# Shaping a minibinder to the surface of YncA

The surface this binder covers on YncA, an L-amino acid N-acyltransferase from Marininema, takes in one side of a helix, a loop of mostly small and polar residues, and several strands bearing aromatic and charged side chains.

Target sequence: MIIRKATIDDTSNIAKVQVESWRSTYSGFIPADYLDSLSLSEKEALWHKVISANKSSTYVVEIPSHQVIGFVNGGPEQTGAFPYSHELYAIYILKEYQQQGLGIRLFQELAKDGIHSFVVWVLAQNPSREFYKYLGGRKIATEMVTIGGVNLEEVAYGITLTKMK

Starting minibinder, 79 residues: QSLSEIDPFALKAVLRYLRVYLRGSPIKIVDDDDDDDGRGSMSRETALRRVEAILRQHFGSDYEEVLEQAIEAVEAEQQ

Here is the predicted structure of the unmutated complex.
């Protein structure tokens, strides 16, 4: 497996990972009809715009077959609401490839160029939020959001990277 | 000037804080100890200032027209 910077040629694969990961992660608390309505072509257009604009950083995990099985995207924190310079906008790994340390490796690619602090928003019911707590994340904010007609809590974690060996 | 021209992550931030301004759907700022005694809700005025700052960064002096578009988008969510 290799981790590399995304290019515009990765937009379809990134969109697939995002849609598949949403469906596998959020089943059970986001309504199934909402998850079934997710549009692959909308996500392809979104990621085409994101990567083309080059205003954020995107990395992919690629297996030897050249299949993308995970990605990360992060960039500037946009609101100025928190004492964190950056934000982790998205990180997803296909379920069958989880728990292999790939999340940490993707995260490190974003962090390697001196990004020392960032915010991540995660649904409170998402068990993957334990990953951010493991990284030393501190709860800094909460918000109620409505997804598919259901009210859910979102939690912001602030993560300050200390020098790691 | 169009709201669709903004970076998607800036747009997400705009809509998040604009909902605070228009609806009073507070973002609670909390201490890092996981208890329920968060320091309080972001004020509506603070939320609006943050939205304006984001839009001004992307659209300069034309930001007010885009702000109107964003307000309309958030209001349409309640229809």
């Amino acid at each position: 497996m290799i981790i590399r910077k995304a290019t515009i040629d990765d937009t379809s694969n990134i969109a697939k990972v995002q849609v598949e990961s949403w469906r596998s992660t959020y089943s059970g608390f986001i309504p199934a009809d909402y998850l079934d309505s997710l549009s692959l072509s909308e996500k392809e257009a979104l990621w085409h715009k994101v990567i083309s604009a080059n205003k954020s950083s995107t990395y992919v995990v690629e297996i030897p077959s050249h299949q993308v099985i995970g990605f990360v995207n992060g960039g500037p924190e946009q609101t100025g609401a928190f004492p964190y310079s950056h934000e982790l906008y998205a990180i997803y790994i296909l379920k069958e490839y989880q728990q292999q340390g790939l999340g940490i490796r993707l995260f490190q690619e974003l962090a390697k160029d001196g990004i020392h602090s960032f915010v991540v928003w995660v649904l409170a019911q998402n068990p993957s939020r334990e990953f951010y707590k493991y990284l030393g994340g501190r709860k800094i904010a909460t918000e109620m959001v409505t997804i598919g007609g259901v009210n859910l809590e979102e939690v912001a974690y602030g993560i300050t990277l200390t020098k790691m060996k | 000037q169009s709201l669709s021209e903004i970076d998607p992550f800036a747009l997400k931030a705009v809509l998040r804080y604009l909902r605070v301004y228009l609806r009073g759907s507070p973002i609670k700022i909390v201490d890092d100890d996981d208890d329920d005694d968060g320091r309080g809700s972001m004020s509506r005025e603070t939320a609006l200032r943050r939205v304006e700052a984001i839009l001004r960064q992307h659209f300069g002096s034309d930001y007010e027209e885009v702000l109107e578009q964003a307000i309309e988008a958030v209001e349409a969510e309640q229809q």

The binder's first helix lies against the target, the loop after it follows target residues R138 to E143, and its second helix meets the target loop from Q78 to A81. Every structure and binding outcome here comes from computation, with nothing measured. Each design applies several swaps to the incumbent, the best design so far. Residues belong to the binder unless identified as the target's.

## Design 1

What follows from K12->M/R23->G/V66->L/A73->E?

Prediction: A large loss of computed binding, and the starting design stays. None of these positions, two in helix 1 and two in helix 3, has a steady target contact, so contacts do not explain it. The variant cannot be placed reliably; glycine may destabilize the first helix.

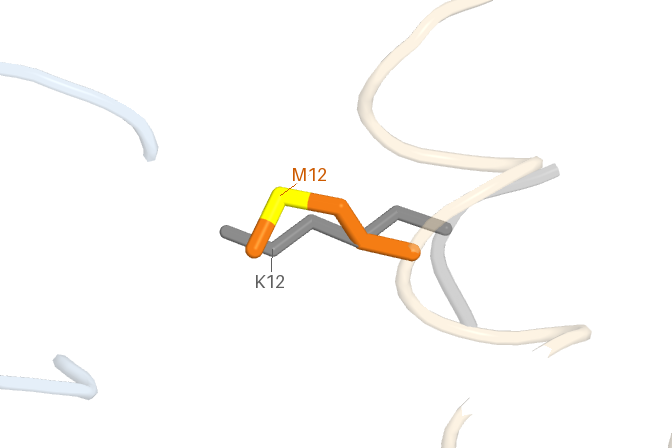
K12->M, old side chain gray and new orange, with no target residue (blue in other close-ups) near enough to draw. The close-ups each come from a single predicted structure, whose polar contacts are dashed; some don't hold up in repeat predictions, and the text doesn't count them.

## Design 2

How does F9->Y/A10->E/D32->N fare?

Prediction: It is strongly disfavored by the calculation and is dropped. In helix 1, F9 nestles among target V50, N73 and Y89, and A10 rests on target Q78; loop residue D32 hydrogen-bonds to the target's K139 backbone. An added hydroxyl or a longer, charged side chain may fit poorly on this helix face, but the new binding geometry is uncertain.

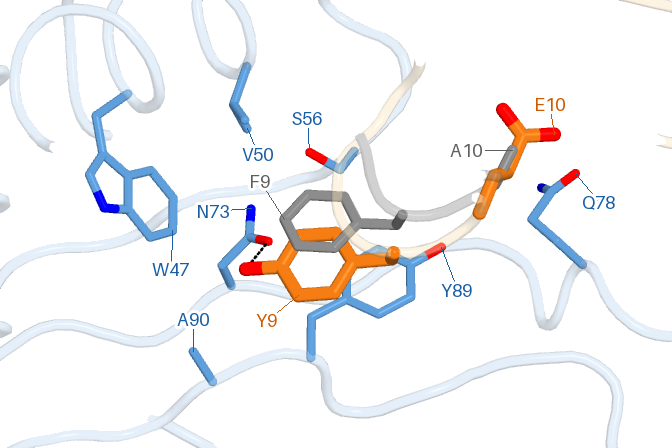
F9->Y/A10->E with target W47, V50, N73, Q78 and Y89.

## Design 3

What does A10->R/R16->M/R50->F do?

Prediction: Computed binding goes down sharply, leaving the incumbent in place. R16 in helix 1 lies against target W121 and forms salt bridges with target E143 and E154. Neutral methionine cannot pair with those acids, a plausible cause, though two other swaps accompany it and no dependable complex emerges.

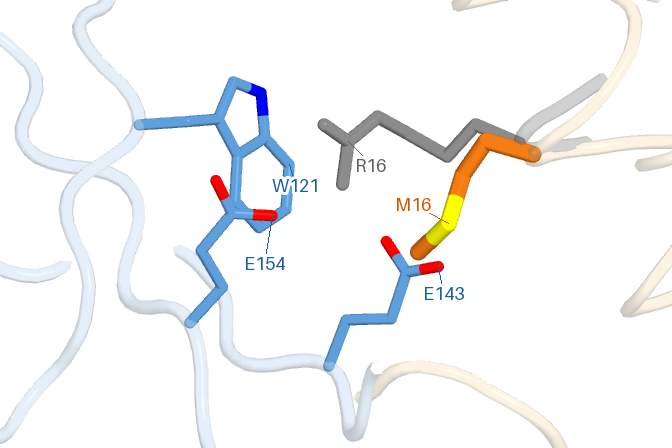
R16->M, laid onto the earlier design's pose, with target W121, E143 and E154.

## Design 4

Where does A13->E/I29->W/D32->Y lead?

Prediction: To a large predicted loss, so nothing is kept. A13 in helix 1 only grazes target Q78 and T79, as loop residue I29 does target F82, I140 and A141. Larger replacements may crowd these spots, and tyrosine removes an acid beside target R138. The variant's own contacts are unresolved.

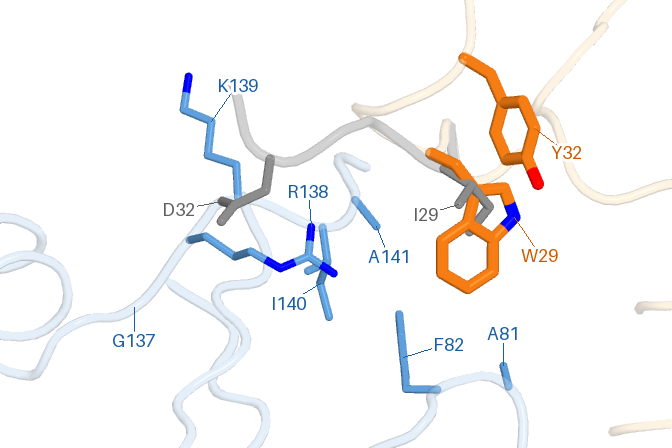
I29->W/D32->Y beside target F82 and R138 through A141.

## Design 5

How does the calculation treat S4->K/P8->V/K28->R/R50->K?

Prediction: It heavily disfavors the set, which is discarded. P8, early in helix 1, sits against target L46 and K49, while S4 and K28 bond through their backbones to target K49 and T142 respectively. Losing proline's rigidity or putting lysine near target K49 could hurt, but there is no trustworthy new arrangement to check.

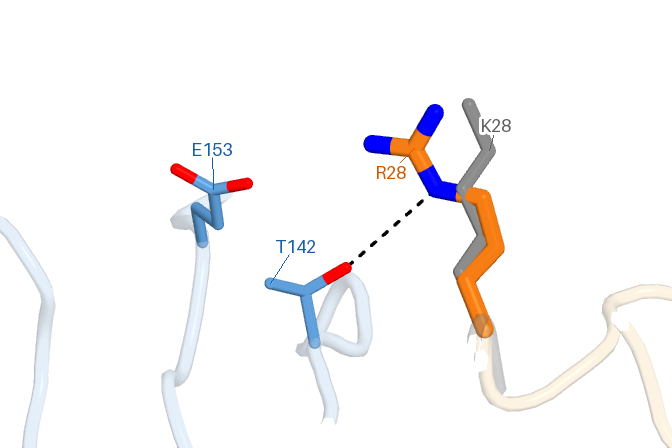
K28->R with target T142 and E153.

## Design 6

What comes of A10->V/K28->R/V30->D/A73->K?

Prediction: This is expected to be a weaker binder, and the incumbent stands. Loop residue V30 covers target K139, I140 and A141 and pairs backbones with target I140. Aspartate may be costly to shield from water there, although the variant's placement is unclear and no swap is isolated.

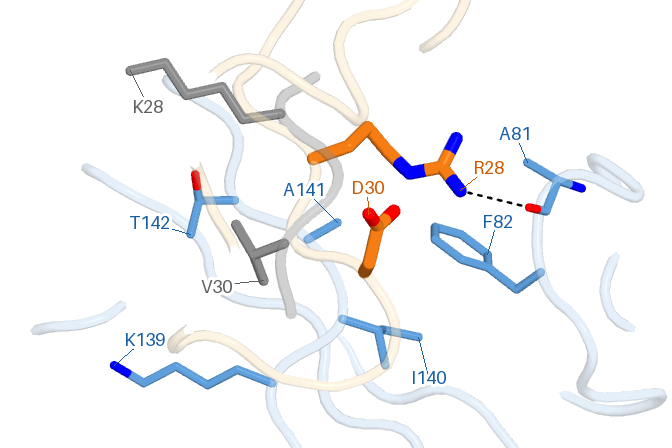
V30->D/K28->R along target K139 through T142.

## Design 7

What is the effect of P8->Y/F9->S/I27->G/R50->L?

Prediction: Computed affinity decreases steeply, and the swaps are dropped. Serine cannot fill the space F9 occupies by target V50 and Y89, and glycine removes the loop side chain resting on target E143. Lost nonpolar contact is a likely reason, though the model settles on no clear binding mode.

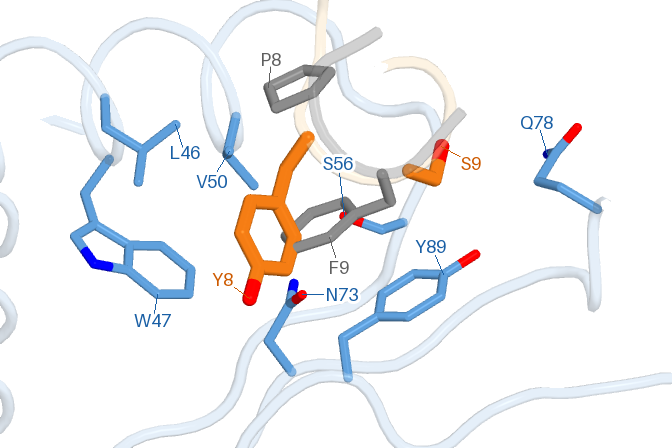
F9->S/P8->Y with target L46, W47, V50, N73 and Y89.

## Design 8

How does K12->Q/V30->Y/R50->Y fare?

Prediction: A large gain in computed binding makes this the incumbent. In the loop, Y30 keeps the backbone bond to target I140 and extends its contact to target T142. In helix 2, Y50 lies across target T79 and A81, where arginine rested only on the latter, and A13 now meets target Q78. Q12, like the lysine before it, has no steady partner. The broad rings probably cover these surfaces better, but their separate contributions are unknown.

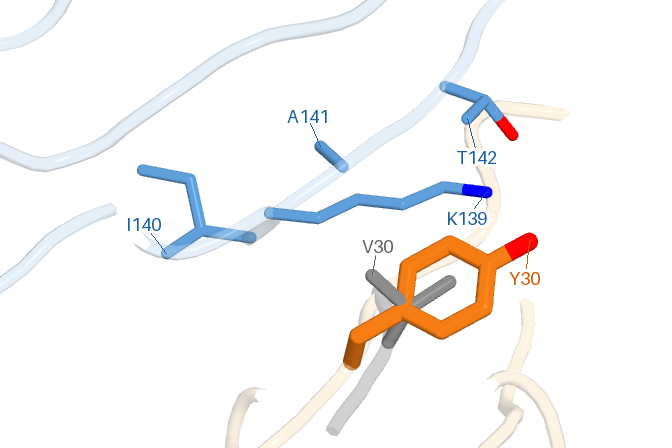
V30->Y against target K139, I140, A141 and T142.

## Design 9

What happens with P26->V/Y30->F/Y50->R?

Prediction: Computed binding goes down, so design 8 stays. F30 retains tyrosine's contacts, and position 26 remains at the fringe. R50 hydrogen-bonds to the backbone of target T79 and G80, while D7 and Y17 also gain bonds to that loop. These apparently fail to offset what is lost, which includes the ring against target T79 and A13's contact with target Q78.

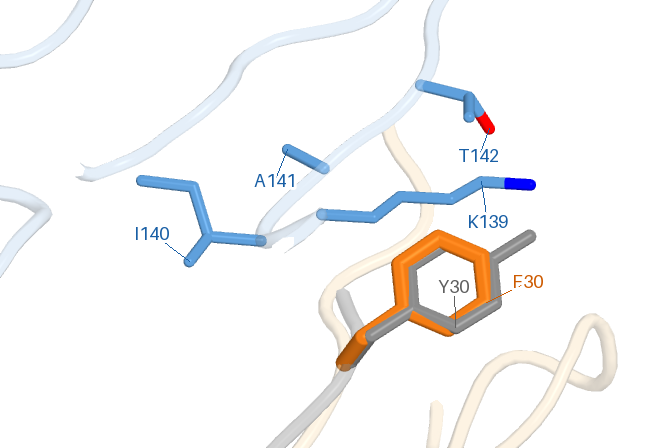
Y30->F beside target K139 through T142.

## Design 10

What does D7->E/R16->Q/Y30->T bring?

Prediction: A large predicted loss, and design 8 is retained. D7 only brushes target Q78, but glutamine removes the charge that R16 offers target E143 and E154, and threonine removes the ring along the target strand. Either could matter; the variant has no reliable modelled position.

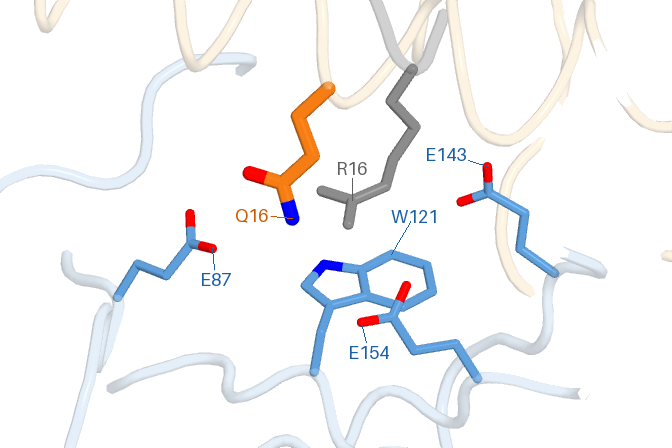
R16->Q, laid onto the earlier design's pose, with target E87, W121, E143 and E154.

## Design 11

How does D7->N/P26->T/Y50->L compare with the incumbent?

Prediction: It is expected to bind more weakly and is set aside. Loop positions 7 and 26 stay peripheral. L50 merely skims target T79 and A81, and both A13 and I54 lose their hold on target Q78, suggesting that branched leucine covers this loop less well than a flat ring.

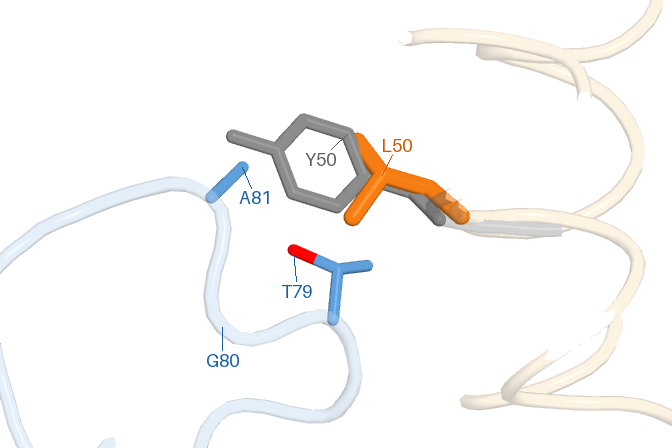
Y50->L with target T79, G80 and A81.

## Design 12

What results from F9->Y/I29->V/Y50->M?

Prediction: Modelled affinity decreases greatly, and design 8 holds. In the incumbent, F9 is surrounded by target W47, V50, N73 and Y89. This second loss involving F9->Y hints that the pocket tolerates a hydroxyl poorly. However, the Y50 ring also disappears, and the new interface is too uncertain to read.

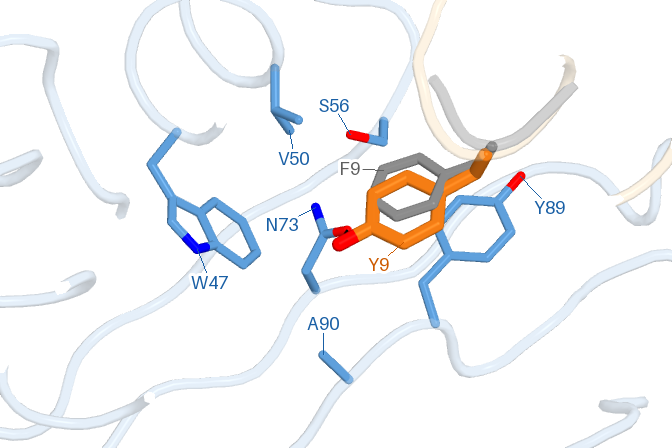
F9->Y among target W47, V50, N73 and Y89.

## Design 13

Where does S4->D/S25->R/K28->Y/Q57->K lead?

Prediction: Computed binding goes up, and all four swaps enter the new incumbent. Loop residues D4 and Y28 preserve backbone bonds to target K49 and T142 respectively, R25 lightly reaches target M144 to T146, and K57 in helix 2 has no steady contact. Y30 gains a hydrogen bond to target T142, while A13 loses contact with target Q78. That bond, or an acid near target K49, may account for the gain.

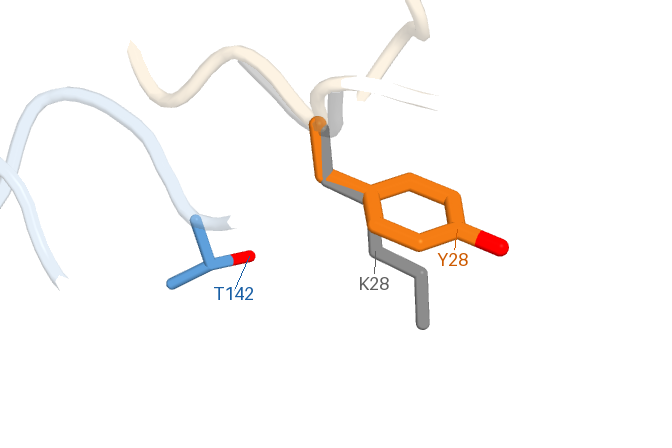
K28->Y next to target T142.

## Design 14

What follows from G40->R/I54->V/A76->K?

Prediction: It is favored by the calculation and becomes the incumbent. In helix 2, the shorter V54 stays on target T79 but gives up target Q78. Neither R40 in the loop nor K76 in helix 3 steadily touches the target. D33 gains a hydrogen bond to the target's K139 backbone as Y30 loses its bond to target T142. This exchange offers no clear explanation.

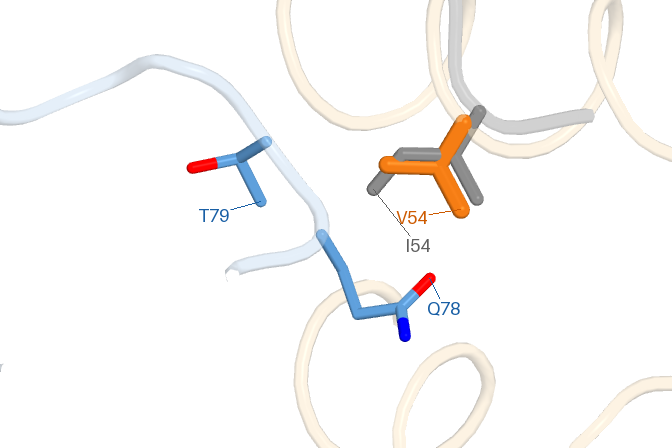
I54->V with target Q78 and T79.

## Design 15

What does I29->V/D31->E/Y50->P do?

Prediction: Computed affinity decreases, so design 14 stays. The loop swaps preserve contact with target F82 and a backbone bond to target R138. P50 keeps target T79 but loses target A81, and proline may distort helix 2. New contacts from Y17 to target A81 and V54 to target Q78 apparently do not compensate.

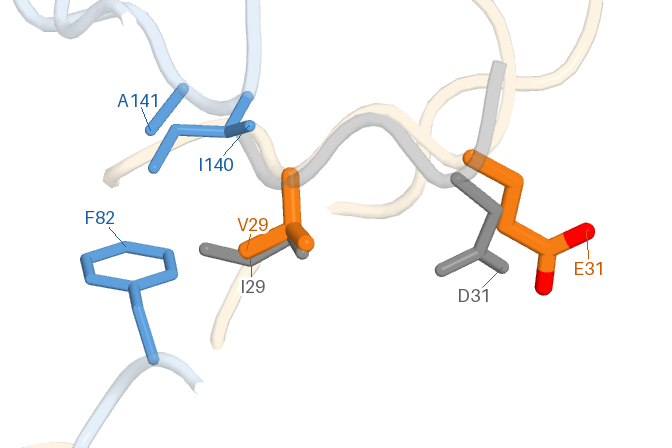
I29->V/D31->E with target F82, I140 and A141.

## Design 16

How does the calculation treat Y28->L/Y30->F/D33->Y?

Prediction: It disfavors these loop swaps, and none is kept. L28 and F30 maintain their predecessors' contacts. Y33 still leans on target R138 but lacks aspartate's charge and its bond to the target's K139 backbone, and D31 loses its bond to target R138. Weaker polar anchoring is a reasonable inference.

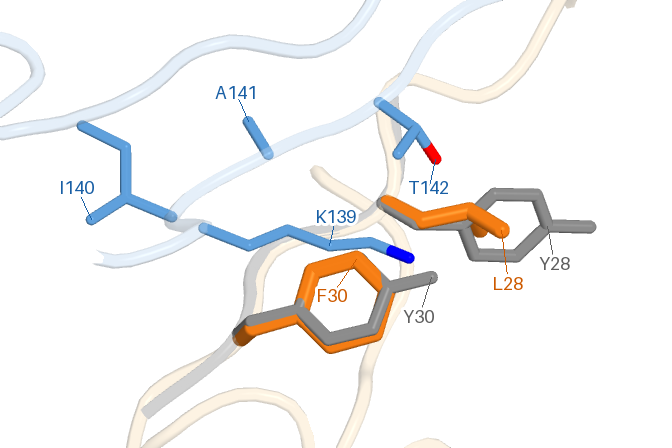
Y30->F/Y28->L along target K139 through T142.

## Design 17

What comes of D4->S/Y28->R/Y30->V?

Prediction: A predicted loss, leaving the incumbent unchanged. All three positions keep their backbone bonds, but V30 no longer covers target A141 and T142. F9 also loses target W47, and D33 its bond to target K139, though A13 regains target Q78. Reduced coverage of the strand probably contributes.

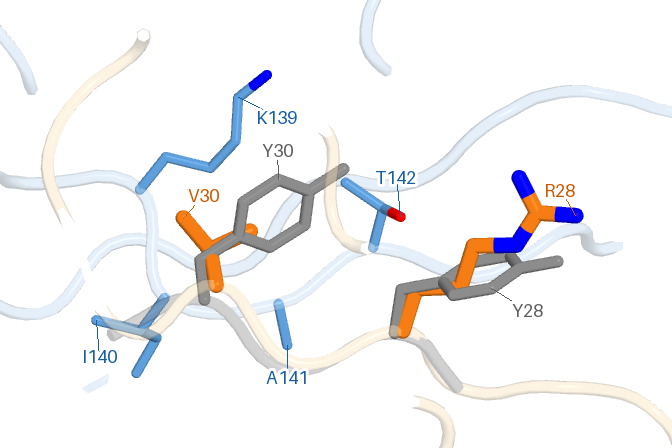
Y30->V/Y28->R beside target K139 through T142.

## What does this target want from a binder?

The overall best is design 14, expected to be a far stronger binder than the start. It carries S4->D/K12->Q/S25->R/K28->Y/V30->Y/G40->R/R50->Y/I54->V/Q57->K/A76->K.

Final sequence: QSLDEIDPFALQAVLRYLRVYLRGRPIYIYDDDDDDDGRRSMSRETALRYVEAVLRKHFGSDYEEVLEQAIEAVEKEQQ

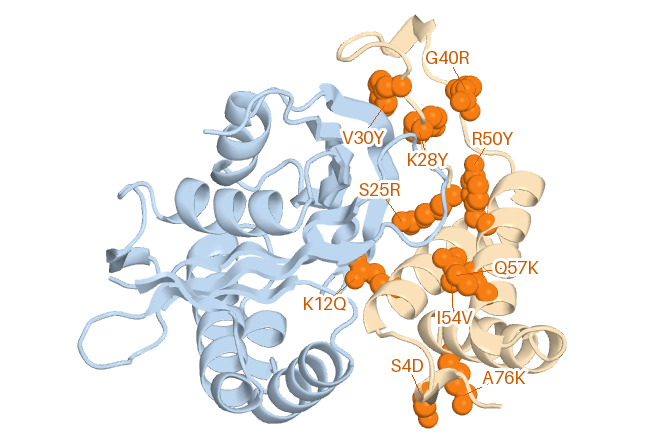
The final complex, target pale blue and binder pale orange, with side chains that differ from the start as orange spheres.

Because swaps always come in groups, preferences at single positions are inferences. In helix 1, the predictions favor keeping proline at 8 against the target helix, phenylalanine at 9 among target W47, V50 and Y89, a small residue at 10, and a positive arginine at 16 for target E143 and E154.

In the loop, they favor backbone pairing from positions 28 and 30 to target T142 and I140, a tyrosine at 30 spread along that strand, and aspartate at 33 beside target R138 and K139. In helix 2, they favor tyrosine at 50 across target T79 and A81, with a modest nonpolar residue at 54.

The calculations argue against neutralizing position 16, adding a hydroxyl at 9, enlarging 10, replacing either tyrosine at 30 or 50, and introducing glycine or proline within the helices.